# Shaping a minibinder for a halobacterial output domain

An arginine sits in a loop of the target, a Halobacterial output domain-containing protein from Halobacteria. Its charged tip can pair with acidic side chains, while its long stem offers a surface for nonpolar packing. The site also includes a helical face, a strand and aspartates in loops.

Target sequence: MSSVSNVVIRHRFDWSNTSPSSAIIAAIAAIENVNPMHLDLVLYRHIDPTALDTLVATDERIAVSFSLDDYLISIEGSDLTVRNR

Starting minibinder, 73 residues: MKLSKEEMKELMEIVKQIYGQELAKILEQVREAFKKGAKIDIDILLEVFKEEFGYTWKEVRELREVVEIFKNN

In the starting design, binder helix 3 meets that arginine, Arg61, and its neighbors Asp59 and Ile62. Helix 2 lies against the target's helical face around Ala51 and Thr54, and the loop between the two binder helices reaches target Ser65. All structures and effects here are computed rather than measured, with each effect drawn from a comparison of predicted interfaces. Each candidate is made from and compared with the baseline, the best design up to that point.

## Helix 3 and the arginine loop

Ile44Leu alters a binder residue that rests against target Arg61. The mutation is predicted to be strongly deleterious, and the candidate has no reliable pose. Since leucine matches isoleucine in size and is also nonpolar, the position of the branch probably matters.

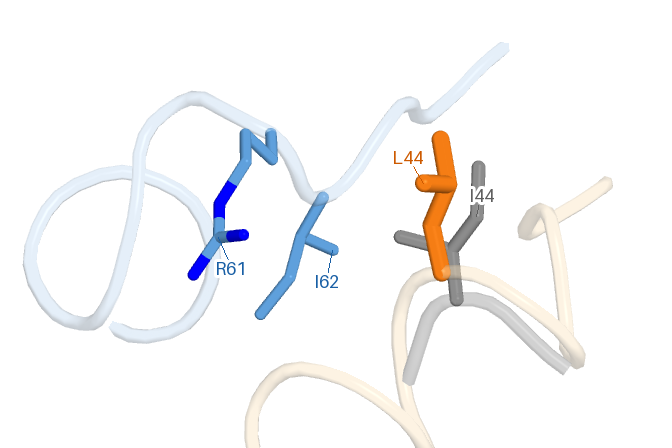
Ile44Leu near target Arg61 and Ile62, with the old side chain in gray, the new one in orange and target residues in blue. In every panel, a dashed line is a polar contact in that particular model; the text goes by what most predictions agree on, which may be fewer bonds.

Val48Arg replaces a binder valine nestled against target Asp59, Arg61 and Ile62. The modelled interface deteriorates sharply. No dependable placement emerges, but a long, positive side chain could plausibly crowd this spot and repel Arg61.

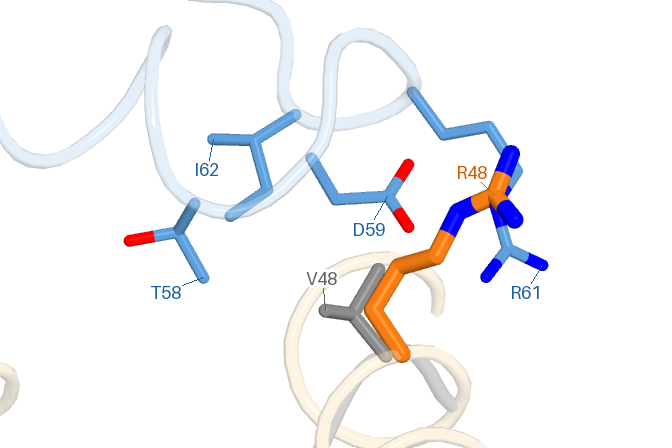
Val48Arg, laid onto the baseline pose, with target Thr58, Asp59, Arg61 and Ile62.

## Helix 2 and the connecting loop

Binder Ile26, on helix 2, only grazes target Leu55 and Thr58. Ile26Ser is expected to hurt greatly, leaving the binder's position uncertain. A small polar residue may remove nonpolar bulk that supports the binder's own fold as well as the interface.

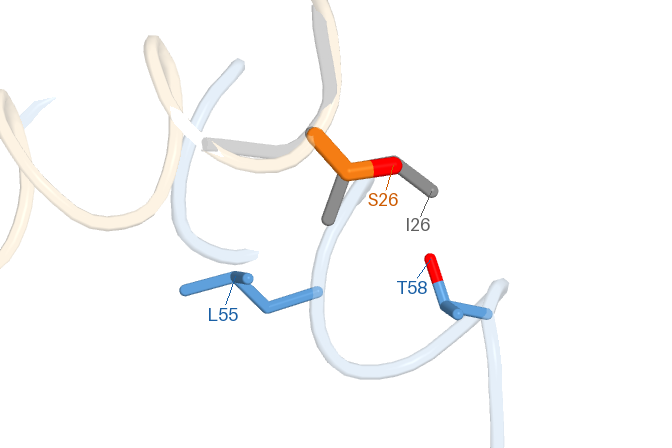
Ile26Ser, superimposed on the baseline pose, beside target Leu55 and Thr58.

Lys39Glu reverses the charge of a binder loop residue whose backbone forms a hydrogen bond with the backbone of target Ser65. The change is predicted to be neutral, and the baseline keeps lysine. The hydrogen bond persists, which likely explains the tolerance, as it does not involve the side chain.

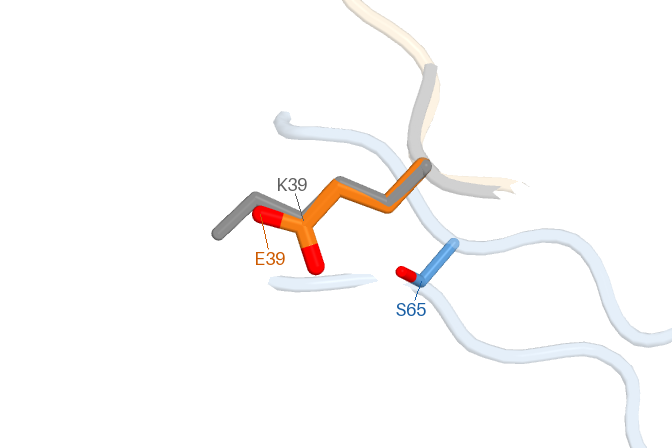
Lys39Glu next to target Ser65.

Val30Ile adds a carbon to a helix 2 residue in light contact with target Leu55. It is computed to be highly unfavorable and gives no trustworthy pose. The slight original contact does not explain so large an effect, though space here may be tight.

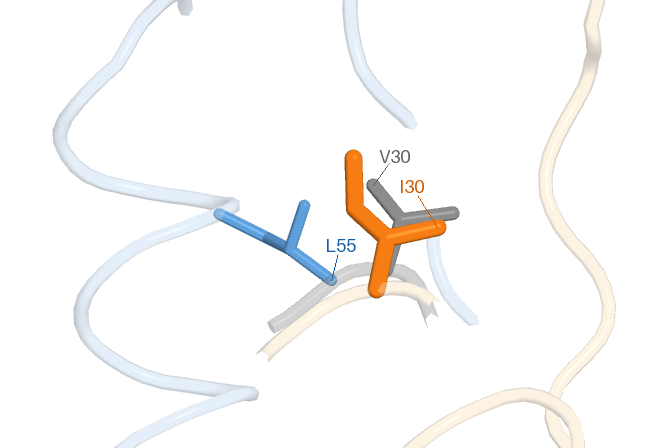
Val30Ile facing target Leu55.

## Charged side chains on the binder helices

Glu51Arg+Glu52Phe changes adjacent residues of helix 3. Binder Glu51 forms a salt bridge with target Arg61, while Glu52 lies near the like charge of target Asp59. The pair is predicted to be very harmful, and the complex cannot be modelled with confidence. Turning the attraction to Arg61 into repulsion is a likely cause, but the effects of the mutations cannot be separated.

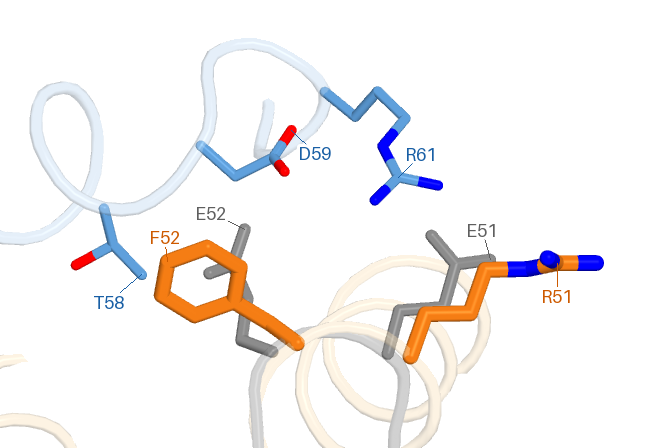
Glu51Arg+Glu52Phe, laid onto the baseline pose, with target Thr58, Asp59 and Arg61.

Lys36Val shortens a helix 2 residue that hydrogen-bonds to the backbone of target Tyr44 and lies along His46 and Ile47. The modelled interface deteriorates, and the new contacts are uncertain. Valine has neither the reach nor the amino group of lysine, so it presumably cannot maintain those interactions.

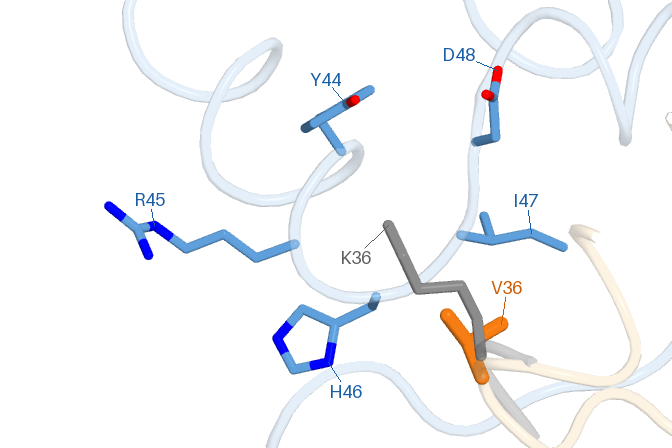
Lys36Val beside the target segment from Tyr44 to Asp48.

## The helical face around target Ala51

Gln29Ala trims a helix 2 residue that touches target Thr50, Ala51 and Thr54 and donates a hydrogen bond to the Ala51 backbone. The mutation is predicted to be strongly beneficial, and this candidate becomes the baseline. Ala29 gives up the hydrogen bond and the Thr50 contact but fits against Ala51, Thr54 and now Leu55. Its methyl group probably lets the helices sit closer together, which can be worth more than a polar contact.

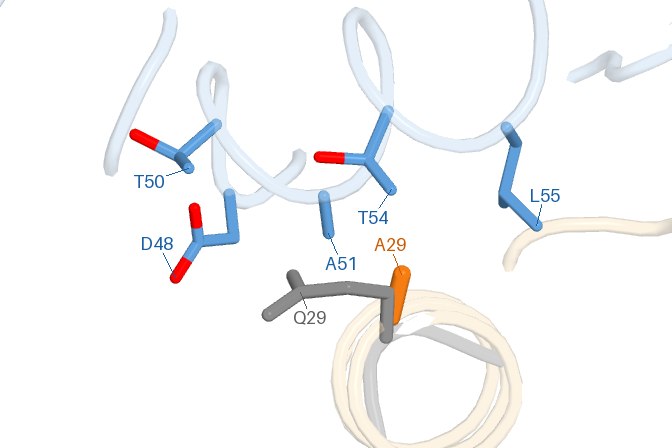
Gln29Ala with target Asp48, Thr50, Ala51, Thr54 and Leu55.

Ala29Leu puts a larger nonpolar side chain where the alanine meets target Ala51, Thr54 and Leu55. This is expected to hurt severely, and no convincing pose results. Polar glutamine and nonpolar leucine both trail alanine, suggesting that size is the constraint.

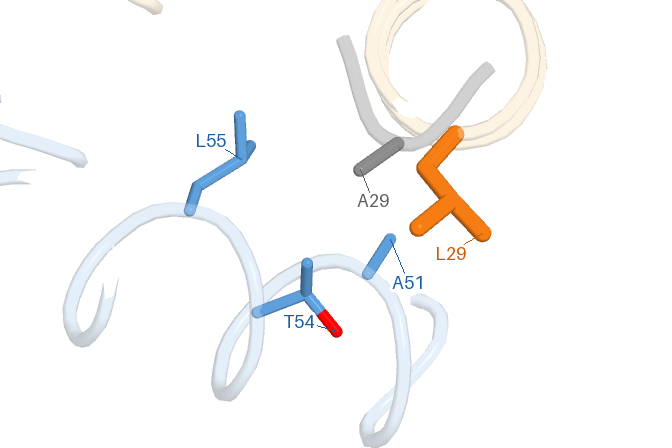
Ala29Leu opposite target Ala51, Thr54 and Leu55.

Glu32Lys reverses a negative charge on helix 2 that lies close to target Asp48. The modelled interface improves, and Lys32 joins Ala29 in the baseline. The lysine rests against Asp48, and although no salt bridge is seen, relief of charge repulsion is a reasonable explanation.

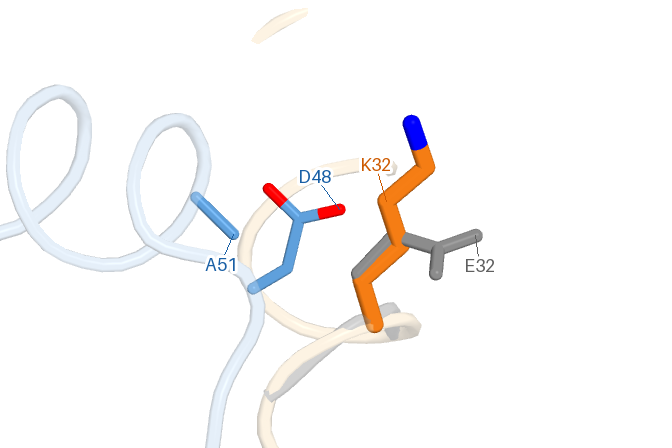
Glu32Lys near target Asp48 and Ala51.

## The surface around target Thr58 and Asp59

Ile26Arg introduces a charge where binder Ile26 now leans on target Thr58. The mutation is computed to be very unfavorable. Arg26 only skims target Thr54, Leu55 and Thr58, and binder Glu52 no longer lies near Asp59, hinting at a shifted pose. Together with the serine result, this suggests that position 26 needs nonpolar bulk.

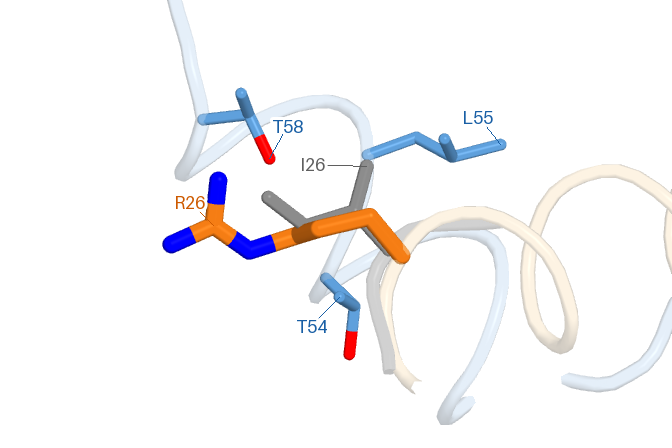
Ile26Arg with target Thr54, Leu55 and Thr58.

Ile40Leu+Val48Trp alters the binder loop and helix 3. Ile40 brushes target Leu55, Ile62, Ala63 and Val64, while Val48 sits against Asp59, Arg61 and Ile62. The combination is predicted to be strongly deleterious. Leu40 settles against Leu55 and Val64, but Trp48 meets Thr58 and Asp59 and loses Arg61 and Ile62. Elsewhere, binder Ile26, Leu45 and Glu52 part from target Thr58, Ile62 and Asp59, respectively. The bulky tryptophan may wedge the surfaces apart, although Leu40 could also contribute.

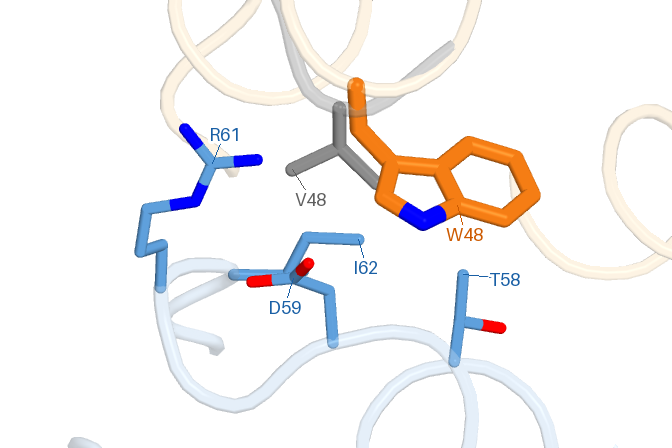
Val48Trp with target Thr58, Asp59, Arg61 and Ile62.

Glu52Lys+Trp57Glu replaces the binder glutamate near target Asp59 and a helix 4 tryptophan that has no consistent target contact. The pair is expected to help, and both mutations enter the baseline. Lys52 touches target Thr58, while Glu57 makes no lasting contact. Removing a negative charge beside Asp59 is a plausible reason, but an indirect effect from position 57 cannot be excluded.

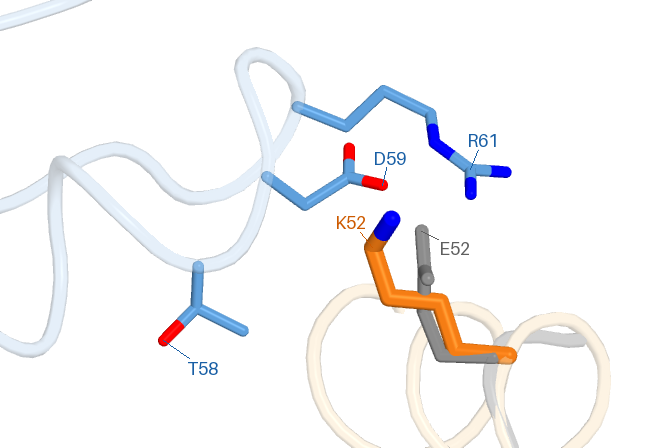
Glu52Lys near target Thr58, Asp59 and Arg61.

## The contact face of helix 2 and the target strand

Ala29Ile+Lys39Leu changes the binder alanine facing target Ala51, Thr54 and Leu55, along with the loop residue bonded to target Ser65. The modelled interface deteriorates markedly. The new residues keep those partners, but binder Ile26 loses target Thr58 and binder Lys32 loses target Asp48. Extra bulk at position 29 may prop helix 2 away from the target, though neither mutation is tested alone.

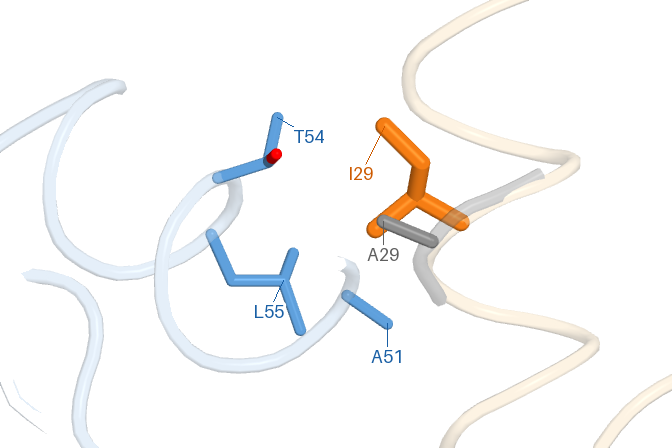
Ala29Ile against target Ala51, Thr54 and Leu55.

Ala29Leu+Lys39Tyr places leucine at the same helical contact and tyrosine at the backbone link to target Ser65. This candidate is predicted to be very harmful. Local contacts again survive while binder Ile26 and Lys32 lose Thr58 and Asp48. Because Ala29Leu alone is strongly deleterious in an earlier baseline, it probably suffices to explain the result; the effect of tyrosine is unknown.

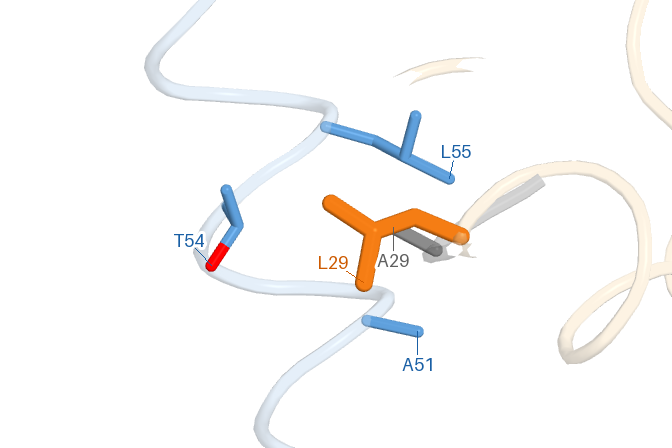
Ala29Leu beside target Ala51, Thr54 and Leu55.

Lys32Ile removes the charge from a binder residue that now touches target Asp48 and Ala51. The mutation is computed to be highly unfavorable. Ile32 touches the same residues, so the contacts alone do not explain the loss. A flexible, positive side chain likely suits the aspartate better than a branched, nonpolar one.

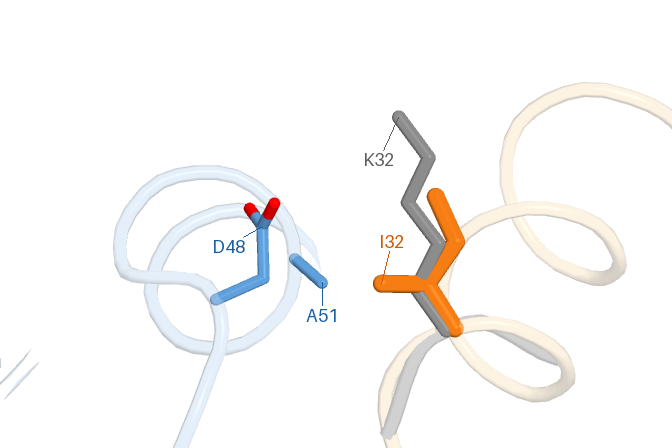
Lys32Ile with target Asp48 and Ala51.

## The whole interface

The best design is Gln29Ala+Glu32Lys+Glu52Lys+Trp57Glu. Its interface is modelled with confidence and is predicted to be far better than that of the starting design.

Final sequence: MKLSKEEMKELMEIVKQIYGQELAKILEAVRKAFKKGAKIDIDILLEVFKEKFGYTEKEVRELREVVEIFKNN

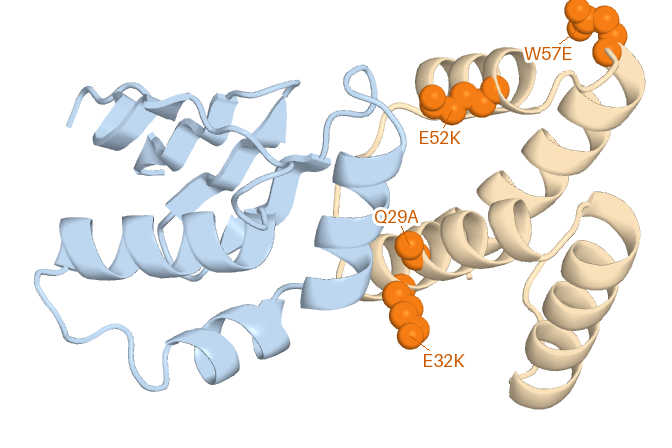
The final complex, with the target in pale blue, the binder in pale orange and the side chains that differ from the start as orange spheres.

On binder helix 2, the predictions favor a very small residue, alanine, at position 29, facing target Ala51, Thr54 and Leu55. Around it they favor nonpolar Ile26 and Val30, a positive Lys32 beside target Asp48, and the long Lys36 reaching the backbone of target Tyr44. Loop position 39 meets target Ser65 through its backbone and accepts either lysine or glutamate.

On helix 3, the favored arrangement sets binder Ile44, Leu45 and Val48 against target Arg61 and Ile62, with Glu47 and Glu51 forming salt bridges to the arginine, although Leu45 and Glu47 are never varied. Lysine appears preferable to glutamate at position 52, with the caveat that it is tested only alongside Trp57Glu.

The predictions argue against added bulk at binder positions 29, 30 and 48, polar replacements at 26, and like charges facing the target's charged residues. Even leucine for isoleucine at position 44 is disfavored, so this target appears to want a close match in shape as well as in charge.